Interviewer: What surface of the target does this nanobody cover?

Designer: A stretch of beta strands with neighboring helices and loops on ALG13, a UDP-N-acetylglucosamine transferase subunit from Mucorales. The structures, and every verdict on whether a change helps, hurts or preserves binding, are computed rather than measured.

Interviewer: The target sequence is: MSLFVTVGSTGFDDLIQQTTSREFVLSAVKNGFKRIQFQYGASEPIFIHNLQAYDGPPLDIDGYKYKNSITEDMNKADVIISHAGSGTILQALRLNNKKIIVVINSSLMDNHQCELANAMATEGYVICNELSELMDTIKTIHQTDLKPFPKPNPQIFASIVNEQMGFPL

The starting nanobody is: EVQLVESGGGLVQPGGSLRLSCAASDYTISDLRIGWYRQAPGKGREFVAAINVFDLKQYADSVKGRFTISRDNSKNTVYLQMNSLRAEDTAVYYCAARDYDGYDYDYWGQGTQVTVSS

Predicted complex (target, then binder):
């Protein structure tokens, strides 16, 4: 399996810290991951420090600060760990056959920022995690089946998103 | 176009050492993931070692503790130090390069022969 971690241009220091930790990478290797690709944004200092100090099991770990498009990284991944950016979540959902973990920090985010992630998780399209849950989720993700996100009917898609976001039809 | 040139292969006795070099031209090696692969007669190409732009190093289990990969950016060159060589290390050794944000090795050297024989 291949894992893609994306945190947007502004970064997500705690997510990068955890996903580049020895413990997390060891768990990923034990659970069948062969590669982890990172889009780390403004969390670059944490990413570089942790990779240069890394002394755990061999794994293909690479990353970049920013690209014009993350679509290829998402397409190549079996599992996507994403920050709670609405555009990033929707982009990942459109790719079908992806296991999507959205990491939130409900103590730092307002209710509006969490609403899409929570709505998609309630419908079974994504896994929504607090950071503290991510280690347990990565251990079982290969056994977790998510509901495919409906794409063939734009009116049904728009209705699902609008109802969950509170937008009128 | 990235050009990769391997050197440092040869004939060596069991227990001996060799240092392979992979020199890059028309590209900065610090922007690449560099891998060493080998192919014995009648076998498929197998992974040996790799180094990425962050100096994260990987080794195949068969070479771990005996081989060391390193990079010299001032010489635009990656090295594979091979110690405690064994007959099973006999192969053509290839250097390959991949962009730091890529997935496939797009550039391959022509290979250098390593023969370990008593």
């Amino acid at each position: 399996m291949s894992l893609f971690v994306t945190v947007g241009s502004t970064g997500f220091d705690d997510l990068i810290q955890q996903t580049t930790s020895r413990e997390f990478v060891l768990s990923a290797v034990k659970n069948g991951f062969k590669r982890i690709q990172f889009q780390y944004g403004a969390s670059e200092p944490i990413f570089i420090h942790n990779l240069q100090a890394y002394d755990g099991p061999p794994l293909d770990i690479d990353g970049y600060k920013y690209k014009n498009s993350i679509t290829e990284d998402m397409n190549k991944a079996d599992v996507i760990i994403s920050h709670a950016g609405s555009g990033t979540i929707l982009q990942a959902l459109r790719l079908n056959n992806k296991k999507i973990i959205v990491v939130i920090n409900s103590s730092l985010m307002d209710n509006h920022q969490c609403e899409l992630a929570n709505a998609m998780a309630t419908e079974g399209y994504v896994i929504c995690n607090e950071l503290s849950e991510l280690m347990d989720t990565i251990k079982t993700i290969h056994q977790t089946d998510l509901k495919p996100f409906p794409k063939p009917n734009p009116q049904i898609f728009a209705s699902i998103v609008n109802e969950q976001m509170g937008f009128p039809l | 176009e990235v050009q990769l040139v391997e050197s440092g292969g040869g004939l060596v006795q069991p227990g001996g050492s060799l240092r392979l070099s992979c020199a890059a031209s028309d590209y900065t090696i610090s922007d690449l993931r560099i891998g060493w692969y080998r192919q014995a007669p009648g076998k498929g190409r197998e992974f040996v070692a790799a180094i990425n732009v962050f100096d994260l190093k990987q080794y195949a289990d068969s070479v771990k503790g005996r081989f060391t990969i390193s990079r010299d950016n001032s010489k635009n060159t990656v090295y594979l130090q091979m110690n405690s060589l064994r007959a099973e290390d006999t192969a053509v050794y290839y250097c390959a390069a991949r962009d730091y944000d890529g997935y496939d090795y797009d550039y391959w050297g022509q290979g250098t022969q390593v023969t370990v024989s008593s």

Numbering runs sequentially along each chain, with no antibody scheme. Each step is compared with the reference, the best design so far. What does Phe54Met in the binder's CDR2 do?

Designer: Phe54 rests against target Phe47, Ile48 and Leu51. With methionine, predicted binding is far weaker. No reliable bound arrangement emerges, and I infer that a flexible chain replaces a flat ring poorly on this hydrophobic helix.

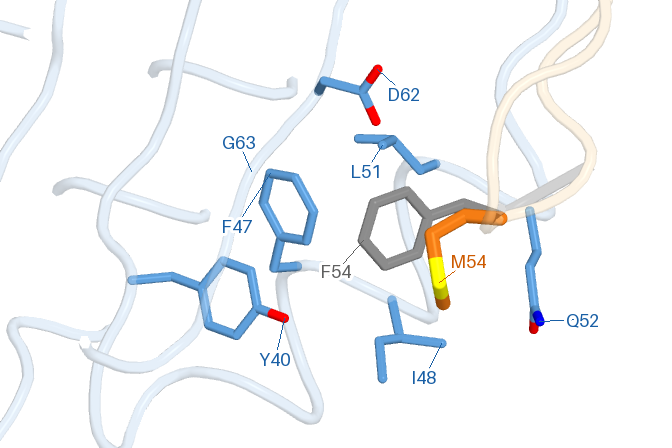
Phe54Met overlaid on the reference pose near target Phe47, Ile48 and Leu51, with the old side chain gray, the new one orange and target residues blue. Throughout, dashed lines are the polar contacts of just the one model drawn; the description keeps to bonds found in a majority of the models.

Interviewer: And Arg98Gly, in CDR3?

Designer: Binder Arg98 forms salt bridges with target Asp60 and Asp62, though it lies near the target's like-charged Arg35. Glycine ranks far worse. The binder cannot be placed with confidence, probably because those bridges are gone.

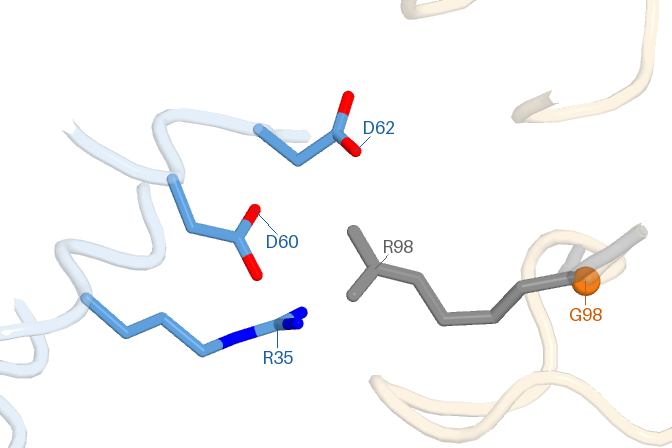
Arg98Gly overlaid on the reference pose beside target Arg35, Asp60 and Asp62.

Interviewer: What about Arg98Gln, facing the same aspartates?

Designer: It is strongly disfavored by the calculation, with no dependable complex. Glutamine can donate hydrogen bonds, but polarity without positive charge seems insufficient.

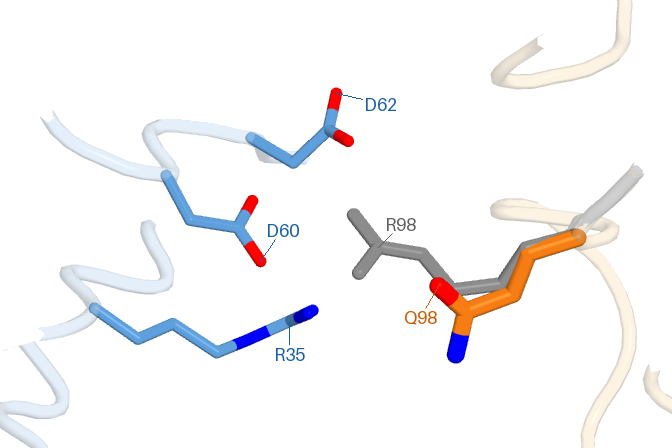
Arg98Gln on the reference pose, with target Arg35, Asp60 and Asp62.

Interviewer: Arg98Asp reverses the charge of that bridging residue. How does it fare?

Designer: It is predicted to bind much more weakly. Its placement is uncertain, but a carboxylate would plausibly be repelled by target Asp60 and Asp62, whatever attraction Arg35 offers.

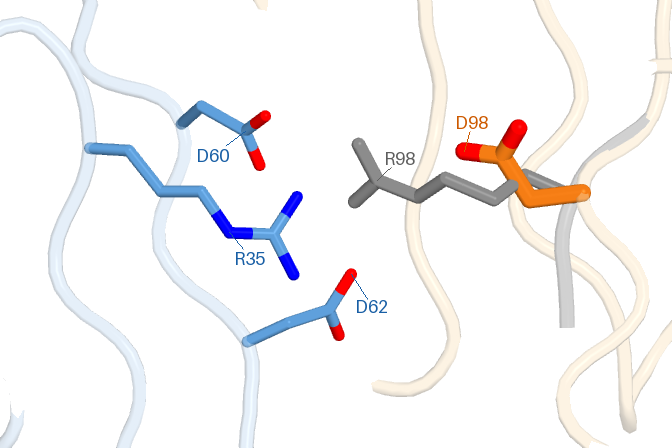
Arg98Asp on the reference pose, near target Arg35, Asp60 and Asp62.

Interviewer: What happens with Leu56Phe in CDR2?

Designer: Binder Leu56 nestles against target Tyr54 and Ile61. The substitution ranks far worse and yields no trustworthy pose. The ring may fit this spot less well than a branched chain.

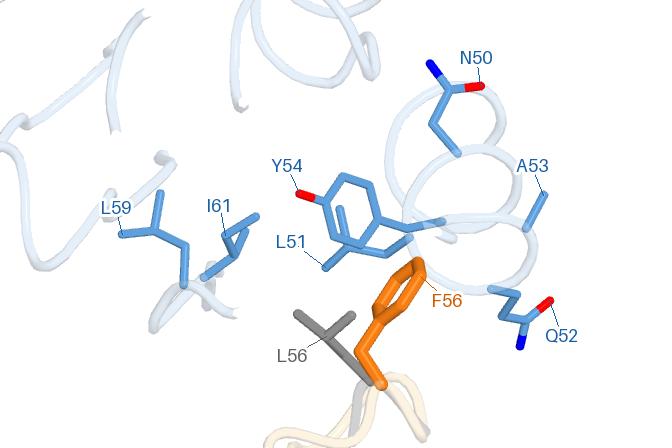
Leu56Phe overlaid on the reference pose among target Leu51, Tyr54 and Ile61.

Interviewer: And Tyr100Pro in CDR3?

Designer: Binder Tyr100 leans on target Tyr64. Proline is predicted to be beneficial, and this design becomes the reference. The aromatic contact gives way to a hydrogen bond between proline's backbone and target Gln37. Proline restricts backbone motion, so it may hold the loop in a suitable shape.

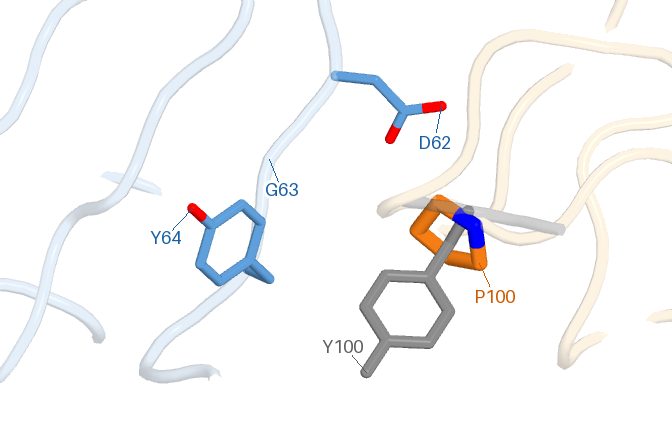
Tyr100Pro beside target Asp62, Gly63 and Tyr64.

Interviewer: With Pro100 in place, what does Phe54Tyr do?

Designer: The phenylalanine lies along target Phe47, Ile48 and Leu51. Tyrosine is predicted to be neutral and is not kept. It preserves that packing and hydrogen-bonds to target Tyr40 and the Gly63 backbone, while binder Gln58 picks up contact with target Pro58. The new bonds may only repay the cost of taking the hydroxyl out of water.

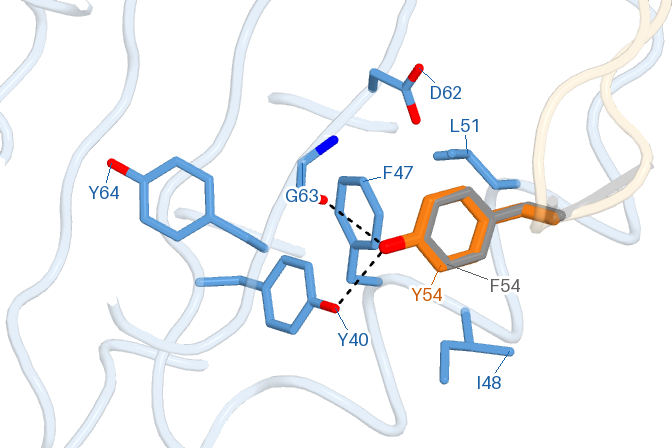
Phe54Tyr among target Tyr40, Phe47, Ile48, Leu51 and Gly63.

Interviewer: How about Gln58Asn in CDR2?

Designer: In the reference, binder Gln58 touches target Leu59. Asparagine ranks better and is carried forward with Pro100. It hydrogen-bonds to the backbone of that leucine, suggesting that the shorter side chain positions its amide more suitably.

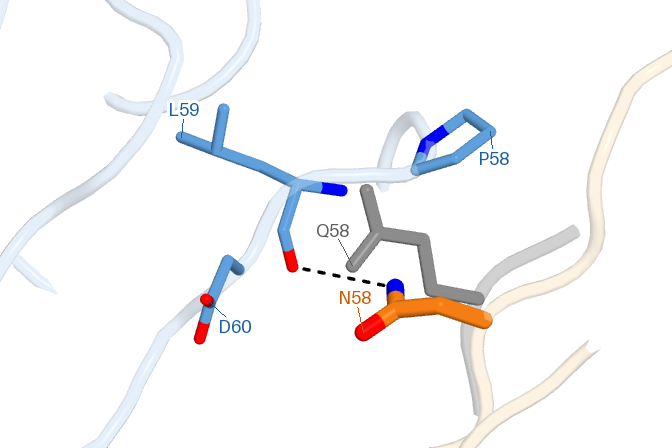
Gln58Asn alongside target Pro58, Leu59 and Asp60.

Interviewer: What comes of Arg98Phe?

Designer: The arginine still pairs with target Asp60 and Asp62. Phenylalanine is predicted to be highly deleterious, leaving no convincing complex. Bulk apparently cannot stand in for positive charge.

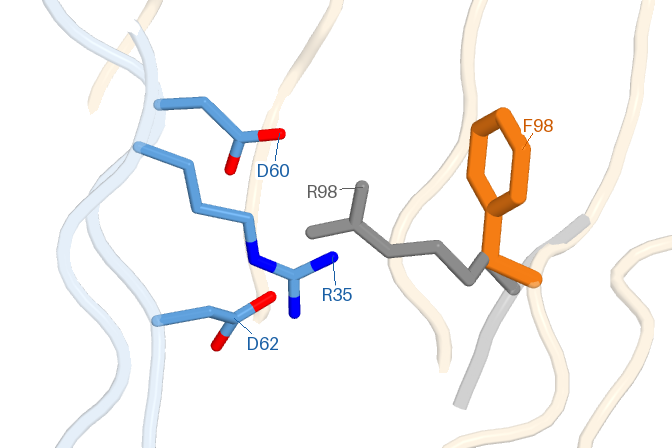
Arg98Phe overlaid on the reference pose by target Arg35, Asp60 and Asp62.

Interviewer: And Asp101Gly in CDR3?

Designer: Binder Asp101 contacts target Tyr64 and Lys67, and its backbone hydrogen-bonds to that lysine. Predicted binding is about the same, so aspartate stays. The glycine backbone bonds to target Gln37, Asp62 and Lys67, while binder Pro100 loses its bond to Gln37. Gains and losses may cancel.

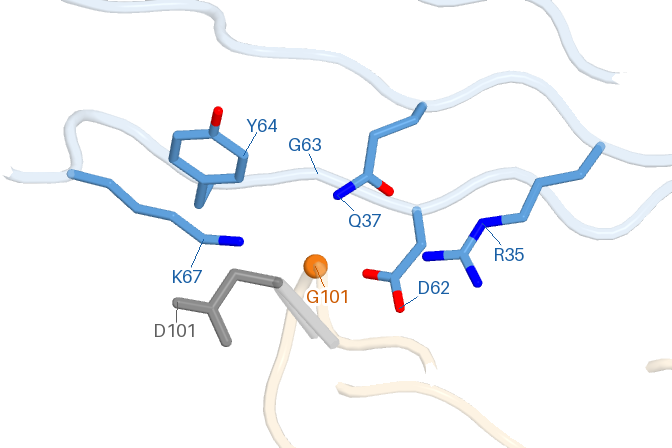
Asp101Gly with target Gln37, Asp62, Tyr64 and Lys67.

Interviewer: Further along that loop, what about Tyr103Ser?

Designer: Binder Tyr103 sits among target Arg35, Gln37, Glu72, Asp73 and Lys76, hydrogen-bonding to Asp73. The calculation strongly disfavors serine. It only grazes Arg35 and Lys76, and binder Pro100 loses its bond to Gln37, although binder Asn58 gains contact with target Pro58. Serine is probably too small to span this patch.

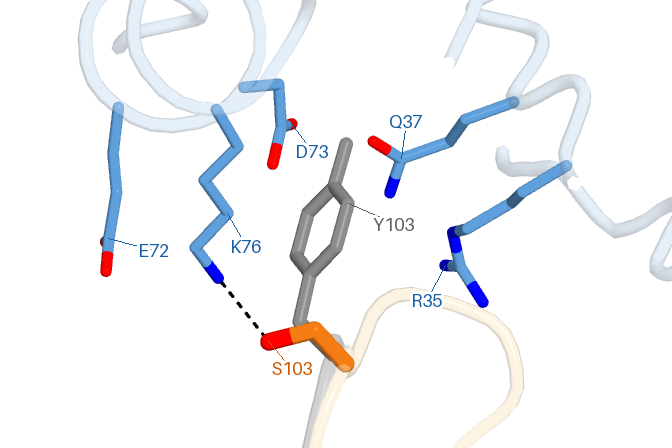
Tyr103Ser amid target Arg35, Gln37, Glu72, Asp73 and Lys76.

Interviewer: Next door, what does Gly102Arg do?

Designer: The backbone of binder Gly102 hydrogen-bonds to target Arg35. Arginine ranks about level, and the reference is unchanged. The backbone bond survives and a salt bridge to target Glu72 appears, perhaps worth little once a long, hydrated side chain has to be pinned down.

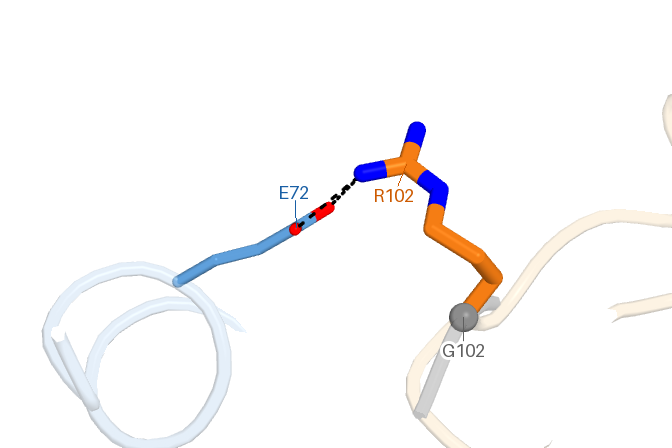
Gly102Arg near target Glu72.

Interviewer: How does Phe54Leu fare?

Designer: Here the binder's ring touches target Tyr40, Phe47, Ile48 and Leu51. The leucine variant is predicted to bind far more weakly and has no well-defined placement. Taken with methionine and tyrosine, this suggests that the site needs an aromatic ring, beyond mere hydrophobicity.

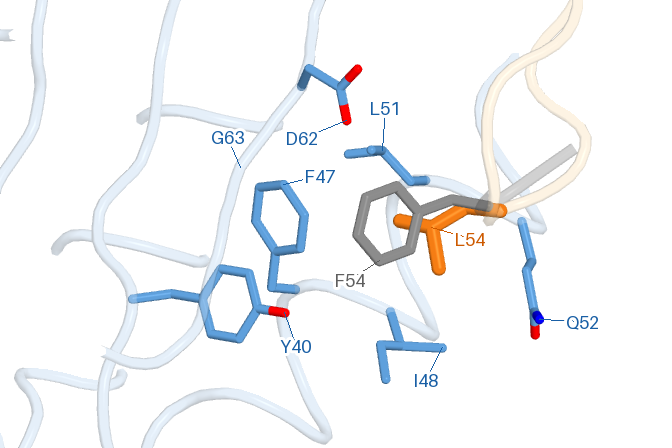
Phe54Leu overlaid on the reference pose against target Tyr40, Phe47, Ile48 and Leu51.

Interviewer: And Asn52His in CDR2?

Designer: Binder Asn52 hydrogen-bonds to the backbone of target Ile61, in a strand. Histidine ranks much worse, and the bound structure is uncertain. Its larger ring may be unable to reproduce the amide's geometry.

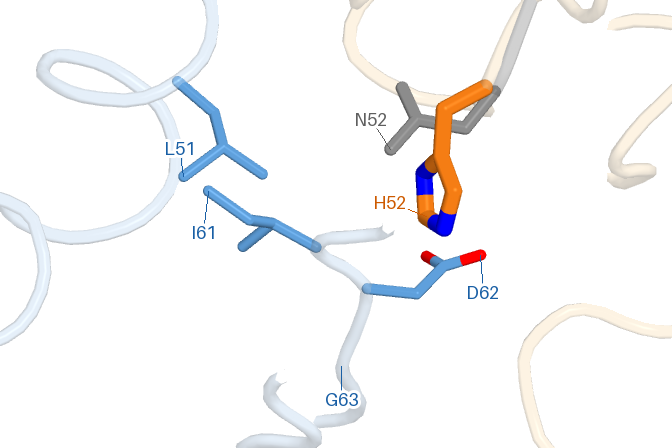
Asn52His on the reference pose, near target Leu51, Ile61, Asp62 and Gly63.

Interviewer: What does Leu56Phe do now that the binder has Pro100 and Asn58?

Designer: Leucine still meets target Tyr54 and Ile61. Predicted binding is again far weaker. This time there is a pose, in which the ring keeps those partners and reaches target Leu51. Binder Arg33 also gains a salt bridge to target Asp62, and binder Asn58 settles against target Leu59. These added contacts do not explain the result.

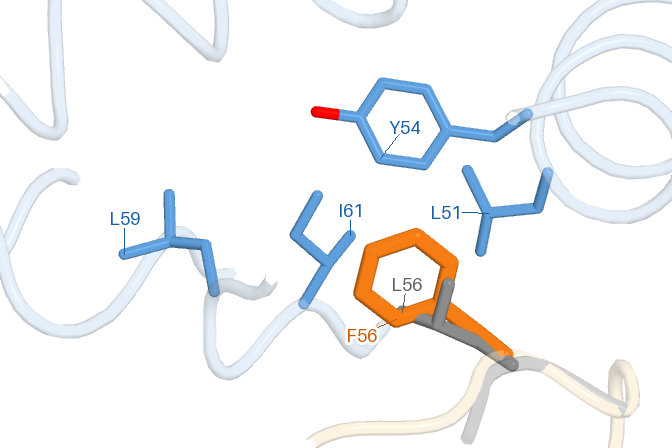
Leu56Phe among target Leu51, Tyr54, Leu59 and Ile61.

Interviewer: And Leu56Ser, at that same contact with target Tyr54 and Ile61?

Designer: Serine is heavily disfavored by the calculation, with no credible docking. A small polar group probably gives up the hydrophobic packing. Since phenylalanine also fares badly, size and shape both seem to matter.

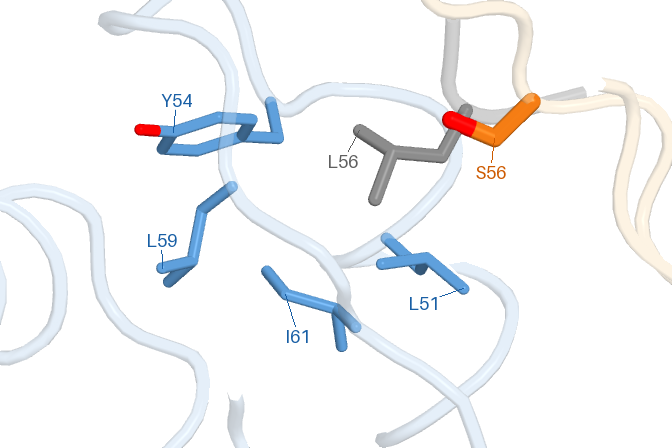
Leu56Ser overlaid on the reference pose near target Leu51, Tyr54, Leu59 and Ile61.

Interviewer: What about Tyr103Trp?

Designer: The binder's tyrosine contacts target Arg35, Gln37, Glu72, Asp73 and Lys76. With tryptophan the design is predicted to bind more tightly, and it becomes the reference. The indole keeps those partners and the hydrogen bond to Asp73, and extends to target Ser2 and Ala77, while the residue's backbone bonds to Arg35. Binder Asp104 gains a salt bridge with target Lys76, though it also nears the like-charged Glu72. The broader ring probably covers this patch more fully.

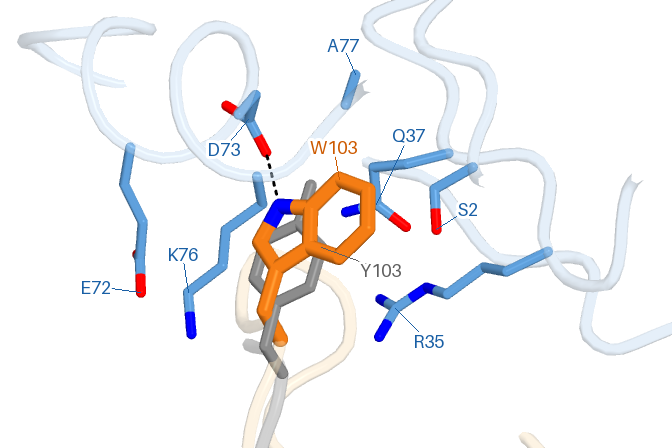
Tyr103Trp surrounded by target Ser2, Arg35, Gln37, Glu72, Asp73, Lys76 and Ala77.

Interviewer: Which design is best overall?

Designer: Gln58Asn/Tyr100Pro/Tyr103Trp, which ranks far better than the start and has a confidently predicted interface. Its sequence is: EVQLVESGGGLVQPGGSLRLSCAASDYTISDLRIGWYRQAPGKGREFVAAINVFDLKNYADSVKGRFTISRDNSKNTVYLQMNSLRAEDTAVYYCAARDPDGWDYDYWGQGTQVTVSS

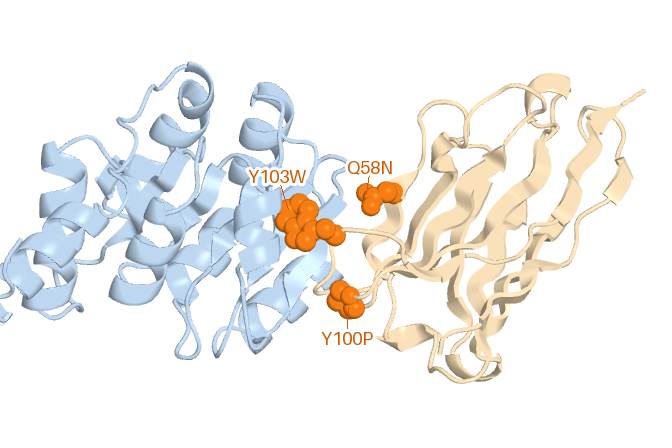
The whole final complex, with the target pale blue, the binder pale orange and the Gln58Asn/Tyr100Pro/Tyr103Trp side chains as orange spheres.

Interviewer: So what does this target want from a binder?

Designer: In CDR2, the predictions favor phenylalanine or tyrosine at 54 against the hydrophobic helix, leucine at 56, and asparagines at 52 and 58 to bond with the target's backbone. In CDR3, they favor arginine at 98 facing target Asp60 and Asp62, proline at 100, and a large aromatic at 103, with tryptophan ahead of tyrosine. Binder Arg33 also pairs with target Asp60, but no substitution tests its importance.

The substitutions at binder positions 101 and 102 make little predicted difference, so an extra hydrogen bond or salt bridge is no guarantee of a gain. The calculations argue against losing the positive charge at 98 or the ring at 54, putting histidine at 52, using serine or phenylalanine at 56, and shrinking 103 to serine.